Mutating a nanobody against a bacterial aldolase

The target is bacterial 2,4-dihydroxyhept-2-ene-1,7-dioic acid aldolase.

Target sequence: MTESRAVVGTPHASRYLQQLCKHWAHRFETEFSPTDARIALPLGETRLSASAETLTIDLTAQDAASLPDLRDVVVRHIERFAFRETLRFDWT

Starting nanobody, numbered sequentially along the chain: ELQLVESGGGLVQAGGSLTVSCAASGFPIRLLDMGWSRQAPGKERELVAMIVYGGNIKYADTVEGRFTISRDNAKNTLYLQMNSLKPEDTAMYYCVAAEAFDADWSDDEFPYWGQGTQVTVSG

However plausible they look, all the structures and binding effects described here are computed rather than measured.

1. The first mutation is L31Q, in CDR1 of the binder, where the leucine rests against D69 on a target helix. Predicted affinity for the target: worsened. The mutant yields no reliable model of the complex, so the contacts of the glutamine are unknown. Giving up leucine's packing for a flexible polar side chain may cost more than it returns here. The starting design remains the parent, the best design so far and the one each new mutant is made from.

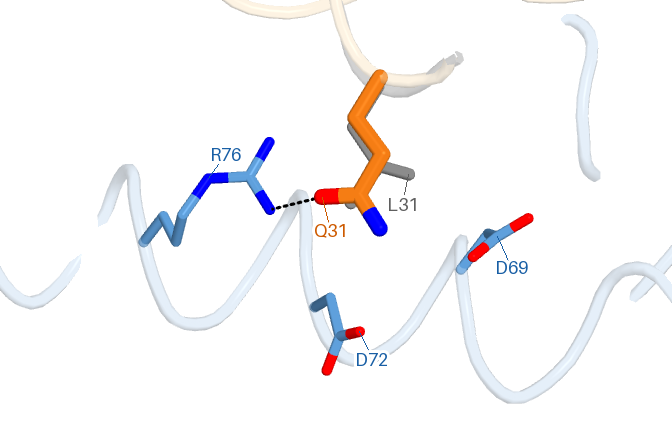
L31Q beside target D69, D72 and R76, with the old side chain in gray, the new one in orange and target residues in blue. These views use one predicted model apiece and draw its polar contacts as dashes; only those that persist from model to model count as bonds in the text.

2. This mutant pairs F27Y in CDR1 with A103D in CDR3. Binder F27 lies against target R76, while the backbone of A103 hydrogen-bonds to target R27. Introduced into the parent, the pair produces a large loss in predicted binding. No dependable bound arrangement emerges. An aspartate near an arginine might seem attractive, but the original bond uses the backbone, and the added charge need not point toward a partner. The tyrosine hydroxyl could also be at fault, and both mutations are dropped.

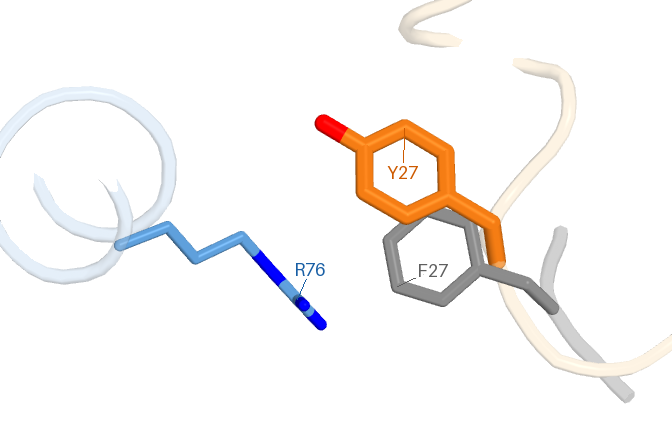
Binder mutation F27Y with target R76.

3. A100L enlarges a CDR3 alanine that only grazes target V73 and H77. With A100L in place, the binder is predicted to bind the target better. The leucine settles against V73. Elsewhere, binder Y53 gains contact with target P42 and loses its hydrogen bond to target D69. The likely benefit is that a longer nonpolar side chain covers hydrophobic surface that alanine can hardly reach. A100L is carried into the new parent.

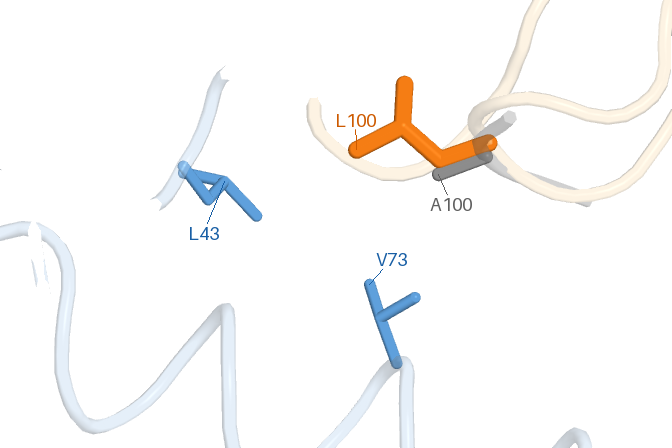
Binder mutation A100L with target L43 and V73.

4. Two CDR1 mutations come together, F27D and L31Q, replacing the ring that contacts target R76 and the leucine that contacts target D69. This variant is expected to lose affinity for the target. Its modelled contacts nevertheless look appealing: D27 forms a salt bridge with R76, and Q31 hydrogen-bonds to D69 while leaning on target D72. Polar groups must shed water to make such contacts, which may cancel their benefit. The pair alone cannot show which mutation is responsible, and the parent stays as it is.

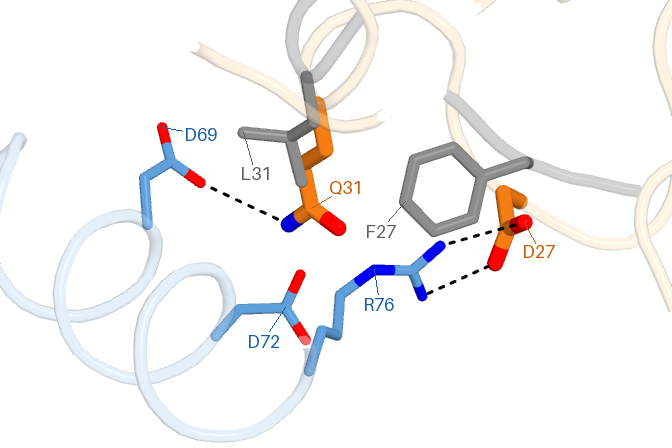
Binder mutations L31Q and F27D with target D69, D72 and R76.

5. F27E is combined with D102K. Binder F27 contacts target R76. In CDR3, D102 hydrogen-bonds to target H23 and H77, rests against H77, forms a salt bridge with R80 and bonds to target R27 through its backbone. The takeaway for this pair: predicted binding deteriorates sharply. The binder can no longer be placed on the target with confidence. Charge reversal at 102 is the natural suspect, since it brings a lysine toward an arginine, although F27E may contribute. Neither mutation is kept.

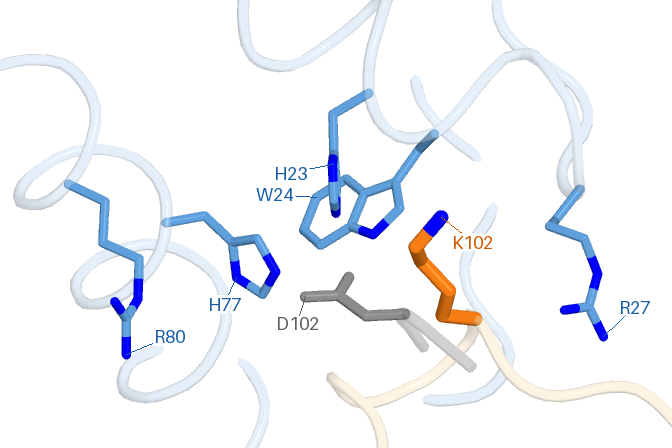
Binder mutation D102K with target H23, W24, R27, H77 and R80.

6. F27D now appears alone, again removing the ring that lies against target R76. Basically, it leaves predicted binding about where it is. The aspartate forms a salt bridge with R76, and binder D102 picks up a hydrogen bond to target W24. An arginine can pair with either an aromatic ring or a carboxylate, and here the two seem to be worth about the same. Comparison with mutant 4 therefore points to L31Q as the costly member of that pair. The parent keeps F27.

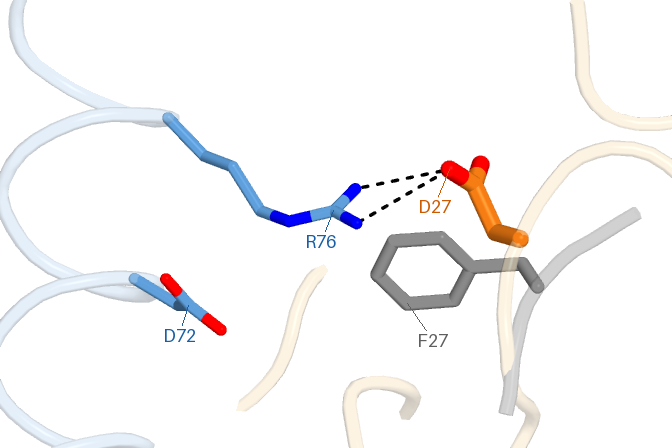
Binder mutation F27D with target D72 and R76.

7. L31Q is paired with Y53N in CDR2. In the parent, L31 touches target D69, and Y53 lies on the target loop residues P42 and L43. Predicted affinity for the target: improved. Q31 hydrogen-bonds to the D69 side chain and to the target backbone at D69 and V73. N53 hydrogen-bonds to target R27 and fits against F28 and P42. Because L31Q is unfavorable in earlier mutants, the gain may come from Y53N or from the two working together, perhaps because a smaller residue at 53 lets the loops settle differently. Both join A100L in the parent.

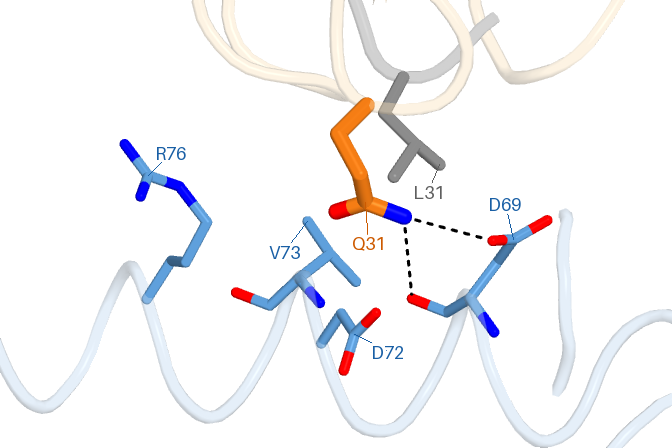
Binder mutation L31Q with target D69, D72, V73 and R76.

8. N53V replaces the asparagine that bonds to target R27 and contacts F28 and P42. Introduced into the parent, it produces a large loss in computed binding. The valine only brushes P42. Binder Q31 also rearranges, gaining hydrogen bonds to target D72 and R76 while losing its bond to the D69 backbone. Valine is close to asparagine in size, but it branches near the backbone and has no amide, so it probably cannot reproduce the same fit. The parent keeps N53.

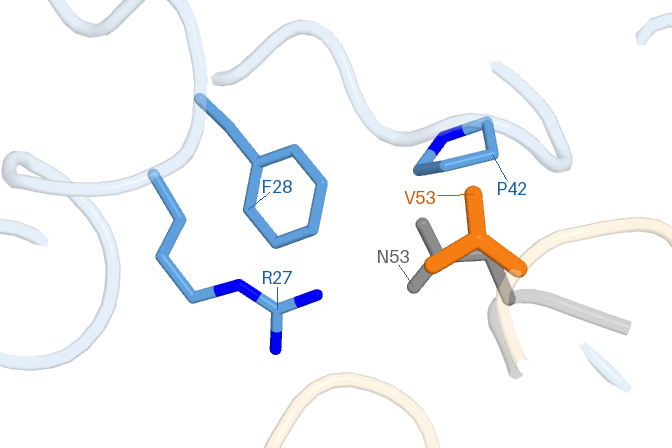
Binder mutation N53V with target R27, F28 and P42.

9. D102T puts a small neutral residue in place of the aspartate that hydrogen-bonds to target H23 and H77 and pairs with R80. With D102T in place, the binder is predicted to bind far worse. There is no trustworthy structure from which to read new contacts. A threonine hydroxyl can form hydrogen bonds, but it has no charge to offer R80 and probably cannot serve both histidines. This single mutation shows the importance of D102 more directly than mutant 5 does, and the aspartate stays.

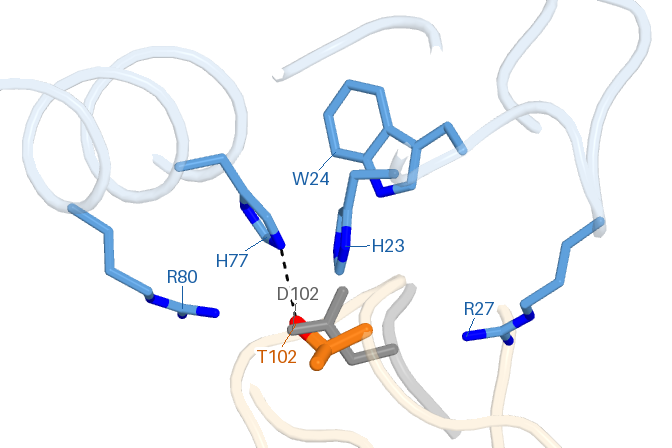
Binder mutation D102T with target H23, W24, R27, H77 and R80.

10. L100F exchanges the CDR3 leucine lying on target V73 for an aromatic residue. The L100F variant is expected to lose a great deal of affinity. Its position on the target is too uncertain for contacts to explain the result. Both side chains are hydrophobic, so shape is the likelier issue: a broad, rigid ring may not fit where leucine does, especially next to binder F101. The parent retains L100.

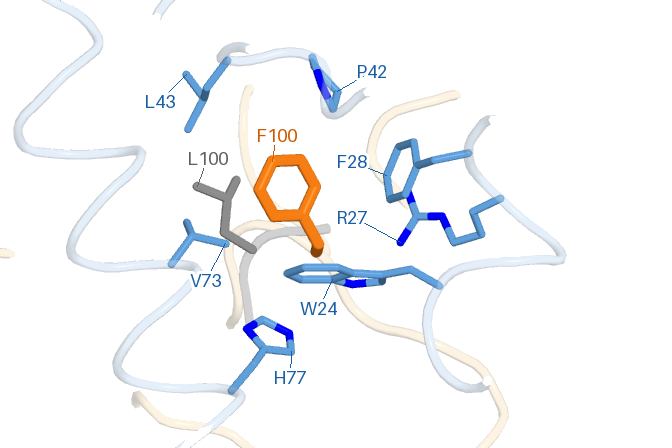
Binder mutation L100F with target W24, R27, F28, P42, L43, V73 and H77.

11. V52I adds one carbon to a CDR2 residue that has no steady contact with the target. The takeaway for V52I: predicted binding improves. The isoleucine makes no lasting target contact either, so direct contacts do not explain the gain. It might improve packing within the nanobody and steady the neighboring N53, but that is conjecture. V52I joins L31Q, Y53N and A100L in the parent.

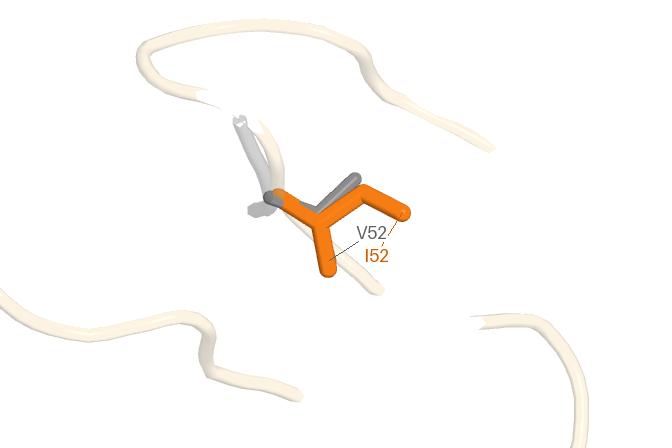
Binder mutation V52I, with no target residue close enough to be drawn.

12. L100Y replaces the leucine on target V73 with a ring bearing a hydroxyl. Basically, it pushes predicted binding steeply downward. The modelled tyrosine touches both L43 and V73 of the target, and binder Q31 gains a hydrogen bond to target D72, so a longer list of contacts need not mean a better design. Together with mutant 10, the result suggests that aromatic bulk disturbs the fit at this position. Leucine stays.

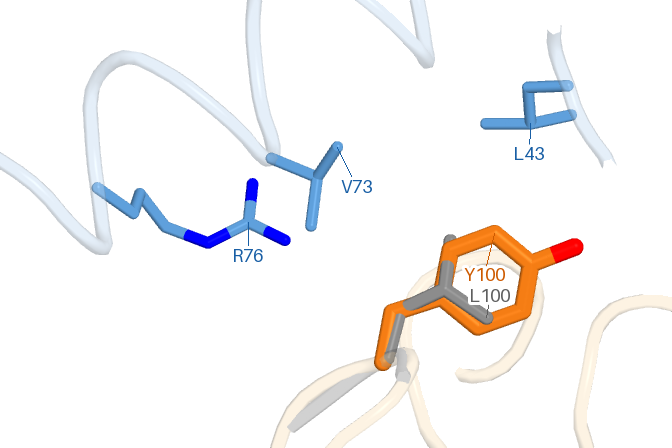
Binder mutation L100Y with target L43, V73 and R76.

13. N53Y restores the original CDR2 tyrosine, and E109R reverses a charge in CDR3. In the current parent, N53 sits against target F28 and P42, and E109 forms a salt bridge with target R27. Predicted affinity for the target: worsened. Y53 contacts P42 and L43 and hydrogen-bonds to target Q62, while R109 finds no steady partner on the target. Losing the F28 contact or the salt bridge could each matter, and this mutant cannot separate them. Neither mutation is carried forward.

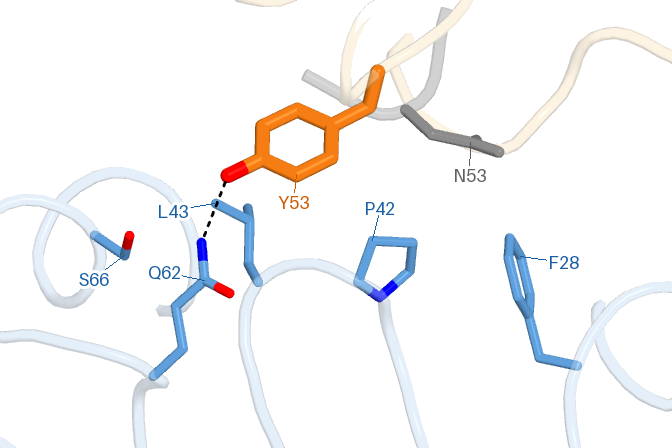
Binder mutation N53Y with target F28, P42, L43, Q62 and S66.

14. E99T removes a CDR3 glutamate that pairs with target R80 in the parent, and with R76 in the starting design. Introduced into the parent, E99T produces a large loss in predicted binding. No convincing bound structure is found. Threonine is shorter and uncharged, so it presumably cannot replace a salt bridge to either arginine. As with D102T, removing an acid that faces this positively charged stretch of helix appears costly. E99 is retained.

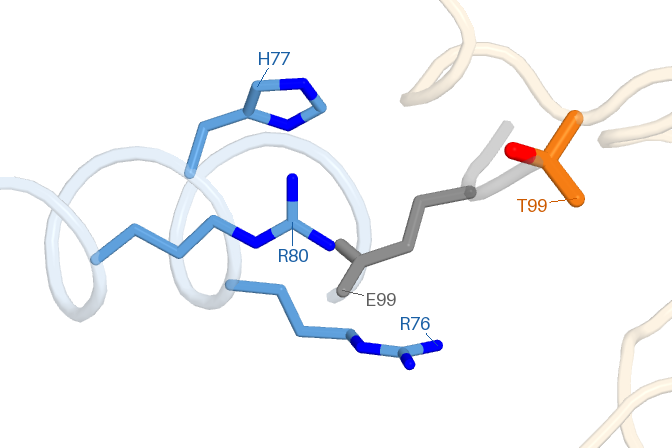
Binder mutation E99T with target R76, H77 and R80.

15. N53Y is made on its own, replacing the asparagine that rests on target F28 and P42. With N53Y in place, the binder is expected to bind the target far worse. The tyrosine keeps only the P42 contact. Binder F101 gains a backbone hydrogen bond to target R27, but E109 loses its salt bridge to that arginine, suggesting that the ring disturbs the surrounding arrangement. Since N53Y alone is so damaging, the loss in mutant 13 cannot safely be blamed on E109R. The parent is unchanged.

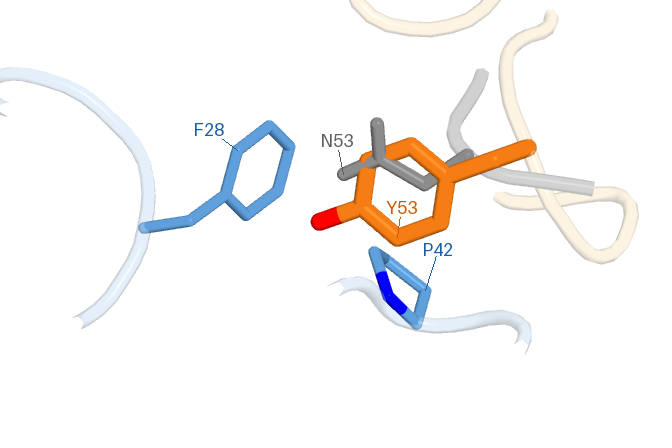
Binder mutation N53Y with target F28 and P42.

16. N53V is made in the parent that now carries I52, again replacing an asparagine in contact with target F28 and P42. This variant is predicted to lose much of the parent's affinity. The valine contacts target L43 instead, binder Q31 gains a hydrogen bond to target D72, and the salt bridge between binder E109 and target R27 disappears. Valine and tyrosine both lose the F28 contact in every model, which suggests that asparagine's shape and polarity suit this spot. N53 stays.

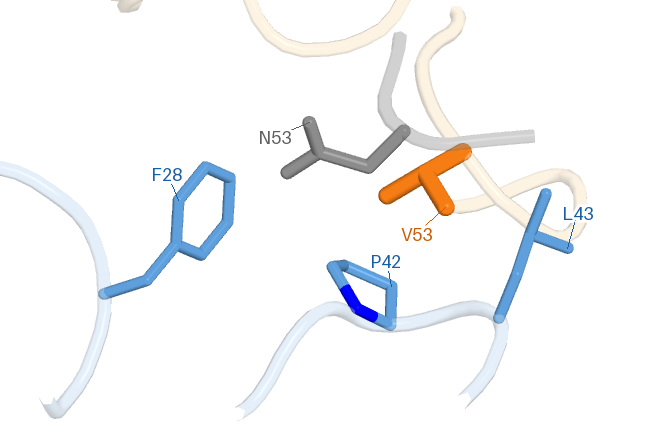
Binder mutation N53V with target F28, P42 and L43.

The best design overall is mutant 11, carrying L31Q, V52I, Y53N and A100L. It is predicted to bind far better than the starting nanobody, and its interface is modelled with moderate confidence.

Final sequence: ELQLVESGGGLVQAGGSLTVSCAASGFPIRQLDMGWSRQAPGKERELVAMIINGGNIKYADTVEGRFTISRDNAKNTLYLQMNSLKPEDTAMYYCVAAELFDADWSDDEFPYWGQGTQVTVSG

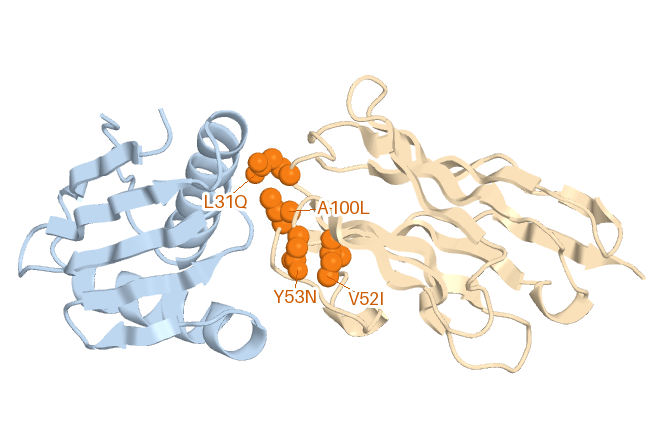
The whole final complex, with the target in pale blue, the binder in pale orange and the side chains that differ from the start as orange spheres.

Against this target, the predictions favor a CDR3 with a hydrophobic center flanked by acids. Binder F101, never mutated here, nestles among target W24, F28, L41, P42, L43 and V73. Beside it, leucine at 100 covers target V73 and does better than alanine, phenylalanine or tyrosine. Binder E99 and D102 both pair with target R80, and D102 also engages H23 and H77. Binder E109 adds a salt bridge to target R27, though its separate value is untested.

In CDR2, the predictions favor asparagine at 53, against target F28 and P42, and isoleucine at 52, whose benefit appears indirect. In CDR1, position 27 accepts either phenylalanine or aspartate opposite target R76. Binder R30 and Q31 both engage target D69, although glutamine at 31 is part of a gain only alongside N53. The changes to avoid are removing the acids at 99 or 102, placing an aromatic ring at 100, and replacing N53 with valine or tyrosine.